A surface that sets acidic loops beside helices bearing aromatic and aliphatic side chains poses a double problem for a binder. Carboxylates are costly to remove from water without polar partners, while nonpolar groups reward burial only when shapes match. Here that surface belongs to a TnsA endonuclease C-terminal domain-containing protein from Gammaproteobacteria, and the binder is a 123-residue nanobody.

Target sequence: MKYWEEKEIPWAIITEKDFSKTVFLNIQWLYPAQSEELDQSALQNYFNLFVHAFAKNPDELITEVAQGLNVSYDLEPGEALYWLRNLLARHYFLFDLRLHYRKVTASMLTLNGHDEDAGEVKHVSG

Starting nanobody: QVQLQESGGGLVQAGGSLRLSCAASERAFKHYRIGWFRQAPGREREFLAQITSFGGRTYYAESVKDRTTISRDNAKNTVYLEMNNLNADDTGIYFCAALSVNSRRHYLFASYWGQGTQVTVSS

Here is the predicted structure of the unmutated complex.
Amino acid sequence: MKYWEEKEIPWAIITEKDFSKTVFLNIQWLYPAQSEELDQSALQNYFNLFVHAFAKNPDELITEVAQGLNVSYDLEPGEALYWLRNLLARHYFLFDLRLHYRKVTASMLTLNGHDEDAGEVKHVSG
Amino acid sequence: QVQLQESGGGLVQAGGSLRLSCAASERAFKHYRIGWFRQAPGREREFLAQITSFGGRTYYAESVKDRTTISRDNAKNTVYLEMNNLNADDTGIYFCAALSVNSRRHYLFASYWGQGTQVTVSS
């Protein structure tokens, strides 16, 4: 009887599951982008574009900023987000992986890869 | 690297058709929009058509829209331009270009150009 009751740590299990689930979903979304062979000039062009767009829209969700760029440049649905995903996967922008990427605003990003080739990667322990 | 190679130019009779090819390196083909432009002697380059890499959507200059088709063959990393009902004003050098965004401009910018292929329309 006591052994069963002492094994129930709902807060730890719920917290670990919720935290792990969000981090897992973010990594699941980002990981495939890391293996793509991208043209560096195109990636840099989109990086510069997003830097300007995020500065103008600090309180907007990064996914909504991407959709705004689709409209502004007559891009296809999902096209700007494709490049944002690749920029995030390569750590040009950093965000807290415990927050789902669809809930991240531009002001929550840390700018990284602009100062060095790849930049220092902040890593949520995985 | 990004490389673009046009082919298919030459002499064409008025009223005829042309079909140009732009062979693109894998990076150009996958990560840039491919556009076609032309330049008549003494004139600036003129946009004709573009095709996106993401969904293959097409866009045309209004002046040639009714007689021009752009398409892509993903197996060959090649973009094609077909133009019908040619006339002397269609004479010029035809270029493909790799287009990308630019934060300082309100439209796509040609980051890379092919060498061009001459098209001459005779009477």
């Amino acid at each position: 009887m006591k052994y069963w009751e002492e094994k129930e740590i709902p807060w730890a299990i719920i917290t670990e599951k919720d935290f792990s689930k969000t981090v897992f979903l973010n990594i699941q979304w980002l990981y495939p982008a890391q293996s793509e062979e991208l043209d560096q000039s195109a990636l840099q062009n989109y990086f510069n574009l997003f830097v300007h767009a995020f500065a103008k829209n600090p309180d907007e969700l990064i996914t909504e900023v991407a959709q705004g760029l689709n409209v502004s440049y007559d891009l296809e649905p999902g096209e700007a987000l494709y490049w944002l995903r690749n920029l995030l996967a390569r750590h040009y922008f950093l965000f807290d992986l415990r927050l789902h990427y669809r809930k991240v605003t531009a002001s929550m990003l840390t700018l990284n890869g602009h100062d060095e080739d790849a930049g220092e990667v902040k890593h949520v322990s995985g | 690297q990004v490389q673009l190679q046009e082919s298919g130019g030459g002499l064409v009779q008025a009223g005829g058709s042309l079909r140009l090819s732009c062979a693109a390196s894998e990076r150009a083909f996958k990560h840039y929009r491919i556009g076609w432009f032309r330049q008549a002697p003494g004139r600036e380059r003129e946009f004709l058509a573009q095709i996106t890499s993401f969904g293959g959507r097409t866009y045309y200059a209004e002046s040639v829209k009714d007689r021009t088709t752009i398409s892509r063959d993903n197996a060959k990393n090649t973009v094609y331009l077909e133009m019908n009902n040619l006339n002397a004003d269609d004479t010029g050098i035809y270029f493909c270009a790799a287009l990308s965004v630019n934060s300082r401009r309100h439209y796509l910018f040609a980051s890379y150009w092919g060498q061009g292929t001459q098209v001459t329309v005779s009477s």

All structures and binding effects described here come from computational prediction, not laboratory measurement. Numbering is sequential along each chain, and residues are the nanobody's unless assigned to the target. Each variant alters the binding loops (CDRs) of the parent sequence, the best design so far, and is compared with it.

The first variant changes lysine 30 to arginine in CDR1. The starting nanobody cannot be placed reliably on the target, so Lys30 has no known partners. Predicted binding deteriorates. The variant cannot be placed either, leaving the loss unexplained.

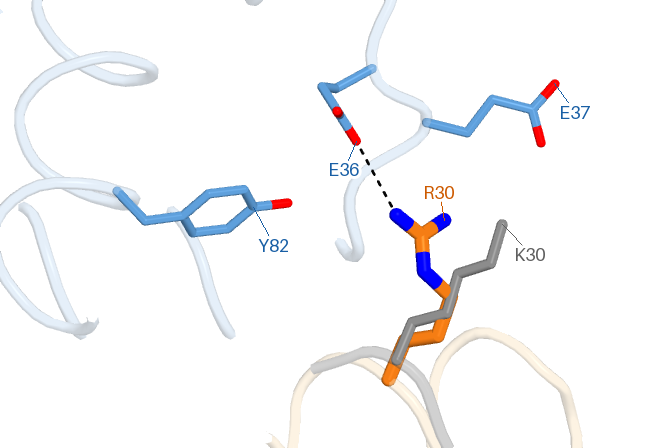
Lysine 30 to arginine near target Glu36, Glu37 and Tyr82, with the old side chain gray, the new one orange and target residues blue. Throughout, dashed lines are the polar contacts of just the one model drawn; the text goes by what most predictions agree on, which may be fewer bonds.

Arginine 33 to asparagine in CDR1 comes with serine 100 to tyrosine in CDR3, both at positions with undefined contacts. As a result of the pair, predicted affinity is lost. The pose stays uncertain, and neither substitution can be singled out.

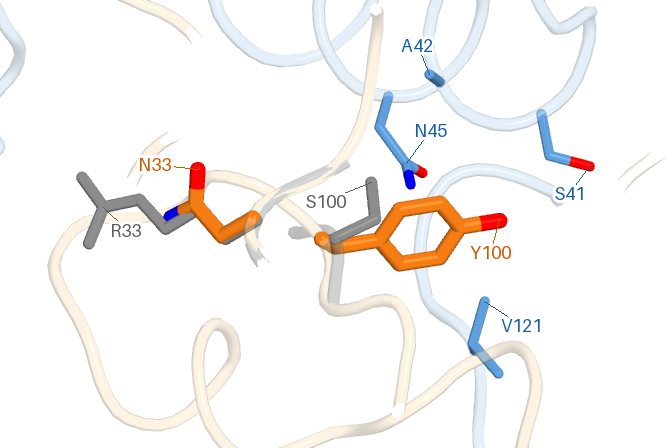
Arginine 33 to asparagine and serine 100 to tyrosine, with target Ser41, Ala42 and Asn45.

Arginine 105 to tryptophan replaces a flexible CDR3 cation, also without assigned partners, with a large aromatic group. The computed verdict is reduced binding. No dependable structure emerges to show why.

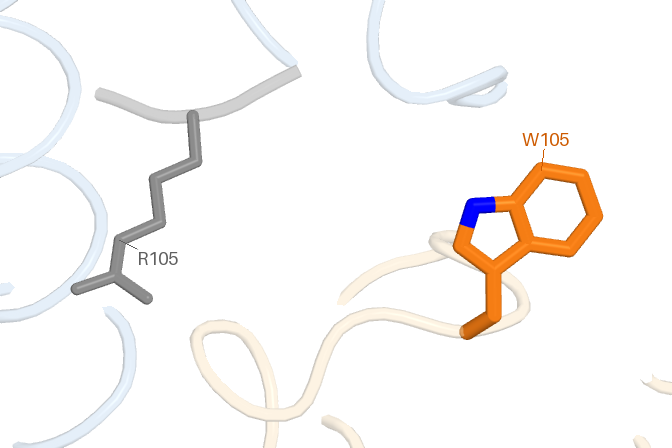
Arginine 105 to tryptophan, with no target residue near enough to draw.

Arginine 105 to histidine puts a smaller ring at the same position. Predicted binding is preserved. His105 makes a backbone hydrogen bond to target Tyr73, but this brings no clear advantage, and the starting nanobody remains the parent sequence.

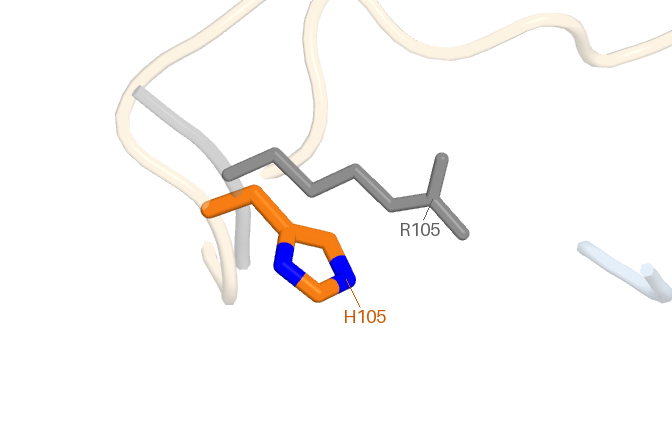
Arginine 105 to histidine, with no target residue within drawing range.

Tyrosine 107 to methionine alters another CDR3 residue with unknown partners. This variant shows a loss of predicted affinity. Its placement is too uncertain to suggest a cause.

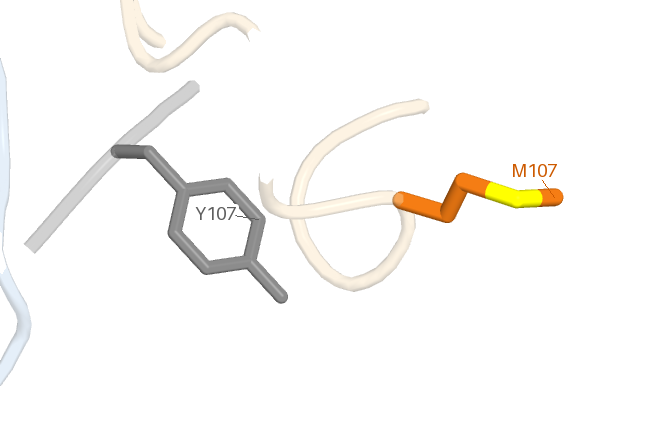
Tyrosine 107 to methionine, with no target residue close enough to show.

Phenylalanine 54 to arginine in CDR2 accompanies valine 101 to proline in CDR3, where the old contacts are likewise unknown. Modelled binding comes out stronger, and this becomes the parent sequence. A credible pose now appears. Arg54 lies against target Glu76, bonds to it through its own backbone, and hydrogen-bonds to the backbone of target Pro77. Pro101 nestles among target Tyr46, Leu49 and Tyr73, with a backbone hydrogen bond to target Asn45. A cation plausibly suits the acidic loop, and a rigid nonpolar ring the helical patch, but their contributions cannot be separated.

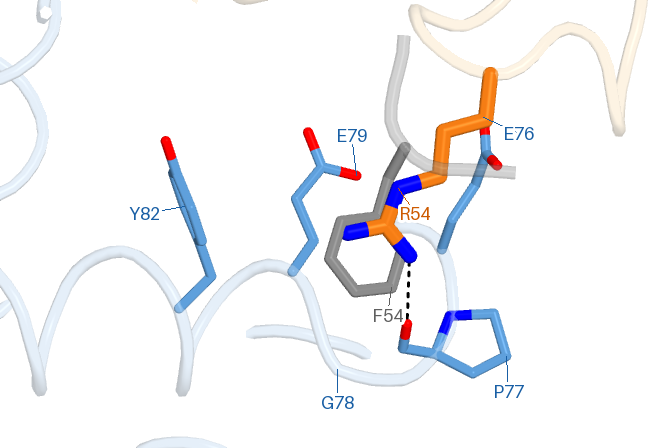
Phenylalanine 54 to arginine, with target Glu76, Pro77 and Glu79.

Arginine 57 to asparagine changes a CDR2 residue that rests on target Asp74 and forms a salt bridge with it. Predicted binding deteriorates sharply. The pose becomes unreliable, suggesting that the charge pair is an anchor that a short, neutral amide cannot replace.

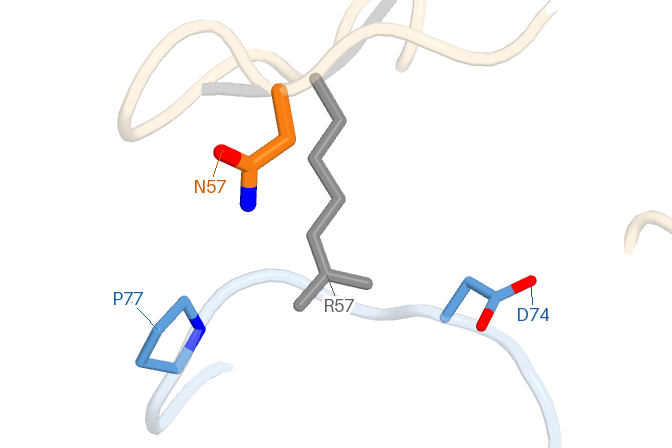
Arginine 57 to asparagine, with target Asp74 and Pro77.

Serine 53 to arginine lengthens a CDR2 side chain that only grazes target Glu76 and Glu79. Predicted affinity is neither gained nor lost, so serine stays. Arg53 forms a salt bridge with target Glu79, and Arg54 gains one with target Glu76. The cost of desolvating and ordering these groups may cancel their attraction.

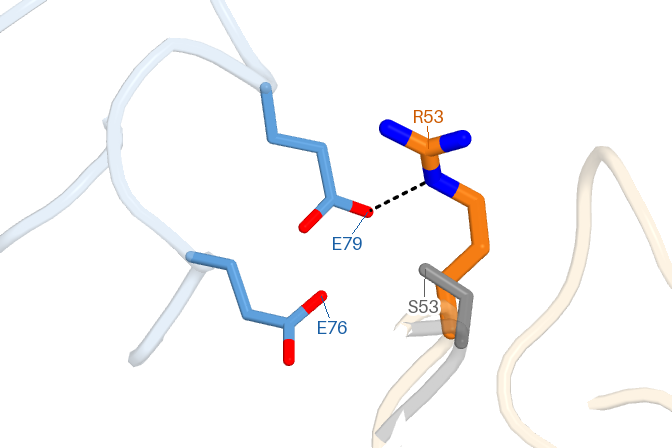
Serine 53 to arginine, with target Glu76 and Glu79.

Histidine 31 to isoleucine replaces a CDR1 ring that sits against target Leu38, Tyr82 and Trp83 and hydrogen-bonds to the backbone of target Glu37. The computed verdict is greatly reduced binding. No trustworthy pose remains. This patch probably needs histidine's flat shape or polarity, which isoleucine lacks.

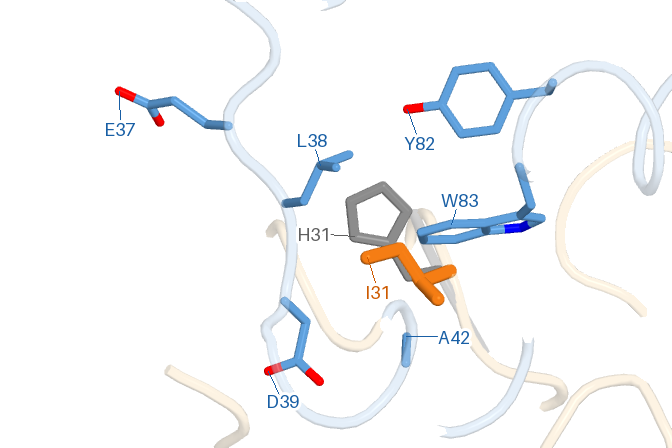
Histidine 31 to isoleucine, with target Glu37, Leu38, Tyr82 and Trp83.

Serine 100 to leucine and serine 103 to proline come together in CDR3. Ser100 brushes target Asn45, and Ser103 leans on target His52. Predicted binding is greatly improved, and both substitutions are carried forward. Leu100 covers target Ala42 and Asn45, while Pro103 meets target Asn45, Asn48 and Leu49. Better helix coverage, perhaps with a stiffer loop, apparently outweighs the hydrogen bonds that His31 and Tyr32 lose to the target backbone. The credit belongs to the pair.

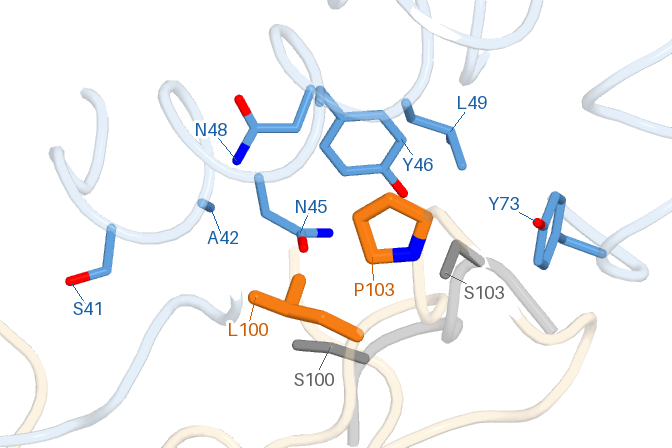
Serine 100 to leucine and serine 103 to proline, with target Ala42, Asn45, Asn48 and Leu49.

Glycine 55 to asparagine adds a side chain where the CDR2 backbone bonds to target Glu76. The variant shows essentially no change in predicted affinity and is not kept. Asn55 retains that bond and lies against the glutamate. His31 regains its hydrogen bond while Arg33, Ser53 and Gly56 lose bonds, so the changes may offset one another.

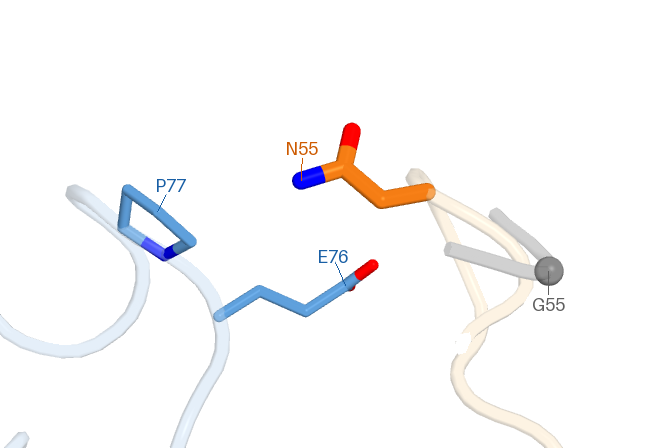
Glycine 55 to asparagine, with target Glu76 and Pro77.

Arginine 33 to tyrosine replaces a cation that pairs with target Asp74 and hydrogen-bonds to the backbone of target Tyr73 and Asp74. Modelled binding comes out weaker. Tyr33 keeps the bond to the Asp74 backbone and touches target Leu75, but gives up the other interactions. A new salt bridge from Arg54 to target Glu79 apparently does not compensate.

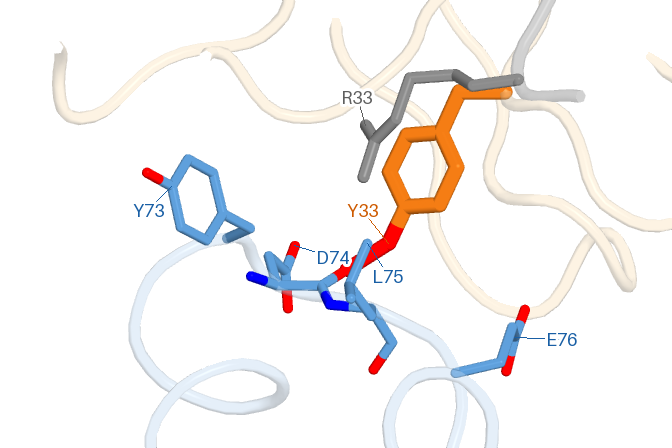
Arginine 33 to tyrosine, with target Tyr73, Asp74 and Leu75.

Threonine 52 to proline and glycine 56 to alanine alter CDR2 residues that both hydrogen-bond to target Glu76, the glycine through its backbone. Predicted binding deteriorates severely. Ala56 keeps its bond, but Pro52 merely touches the glutamate, and Arg33, Ser53 and Arg57 lose contacts. The missing hydroxyl or a distorted loop could be responsible, and neither substitution is tested alone.

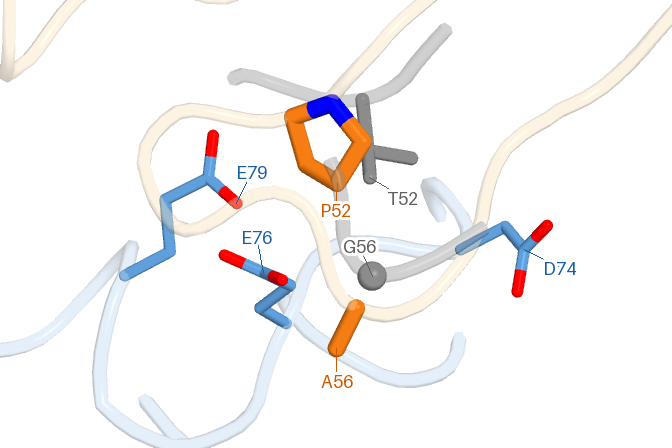
Threonine 52 to proline and glycine 56 to alanine, with target Asp74, Glu76 and Glu79.

Leucine 108 to phenylalanine enlarges a CDR3 residue with no persistent target contact. Predicted affinity is gained, and the variant becomes the parent sequence. Phe108 reaches target Tyr73, and His106 now settles against it too. Fuller burial of that tyrosine is the likely benefit.

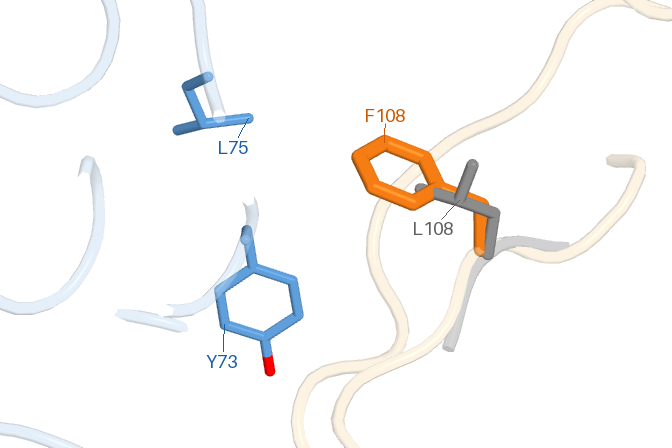
Leucine 108 to phenylalanine, with target Tyr73 and Leu75.

Leucine 100 to phenylalanine makes the same exchange at the residue covering target Ala42 and Asn45. The computed verdict is greatly reduced binding. The nanobody can no longer be placed with confidence. The ring may be too large here, which would also fit the earlier Tyr100 variant.

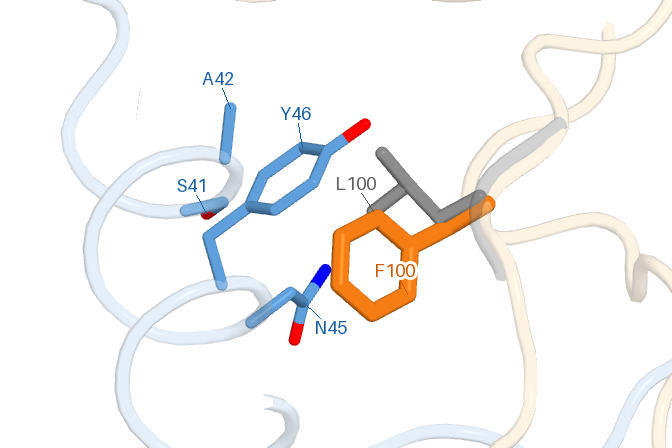
Leucine 100 to phenylalanine, with target Ser41, Ala42, Asn45 and Tyr46.

Arginine 54 to tyrosine and leucine 100 to isoleucine alter, respectively, the contact with target Glu76 and that with target Ala42 and Asn45. Predicted binding is strongly impaired. Tyr54 still touches the glutamate but loses the backbone hydrogen bond, and Ile100 reaches only the asparagine. CDR1 contacts also shift, with Tyr32 leaving target Asp39. Either the lost charge or isoleucine's different branching could explain the decline.

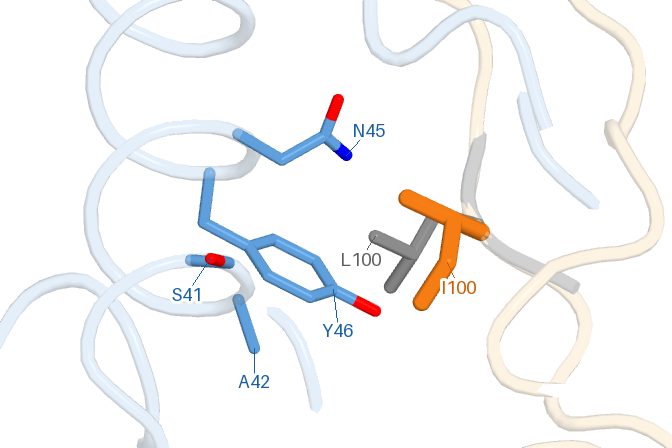
Leucine 100 to isoleucine, with target Ser41, Ala42, Asn45 and Tyr46.

Arginine 105 to tryptophan returns alongside tyrosine 112 to leucine in CDR3. The Arg105 backbone now bonds to target Tyr73, and Tyr112 hydrogen-bonds to target Ser41. Modelled binding comes out weaker. Trp105 finds no lasting partner, and Leu112 lies against target Asp39, which Tyr32 again leaves. Lost hydrogen bonds are a plausible cause, though the two effects cannot be separated.

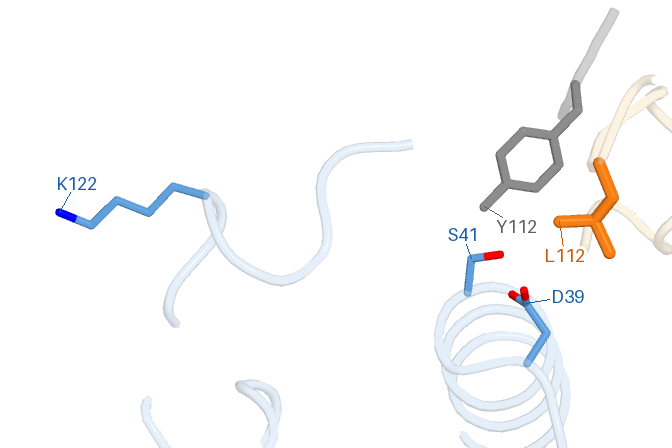
Tyrosine 112 to leucine, with target Asp39, Ser41 and Lys122.

The best design overall carries phenylalanine 54 to arginine, serine 100 to leucine, valine 101 to proline, serine 103 to proline and leucine 108 to phenylalanine. It is predicted to bind far better than the starting nanobody, with a confidently modelled interface.

Final nanobody: QVQLQESGGGLVQAGGSLRLSCAASERAFKHYRIGWFRQAPGREREFLAQITSRGGRTYYAESVKDRTTISRDNAKNTVYLEMNNLNADDTGIYFCAALLPNPRRHYFFASYWGQGTQVTVSS

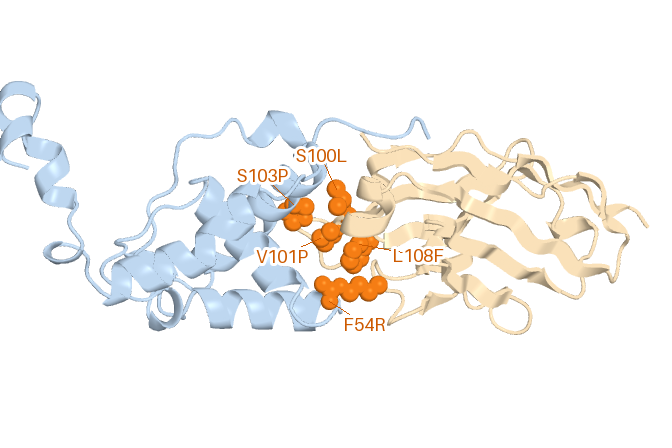
The final complex, with the target pale blue, the nanobody pale orange and the substituted side chains as orange spheres.

The predictions favor a binder that answers each part of this site with its own chemistry. At the target's acidic stretch, they favor arginines at 33 and 57 beside Asp74, and Thr52 with the backbone of Arg54, Gly55 and Gly56 around Glu76. On the target's helices, they favor compact nonpolar residues: leucine at 100 over Ala42 and Asn45, and prolines at 101 and 103 around Leu49. An aromatic ring at 108 suits target Tyr73, and histidine at 31 suits target Leu38, Tyr82 and Trp83, while Tyr32 and Tyr112 supply hydrogen bonds to target Asp39 and Ser41.

The predictions argue against removing the charge at 33 or 57, and against isoleucine at 31, aromatic bulk at 100, tryptophan at 105, methionine at 107, and proline at 52 combined with alanine at 56. An extra cation at 53 brings no expected gain, so even on this acidic surface, the placement of charge appears to matter more than its amount.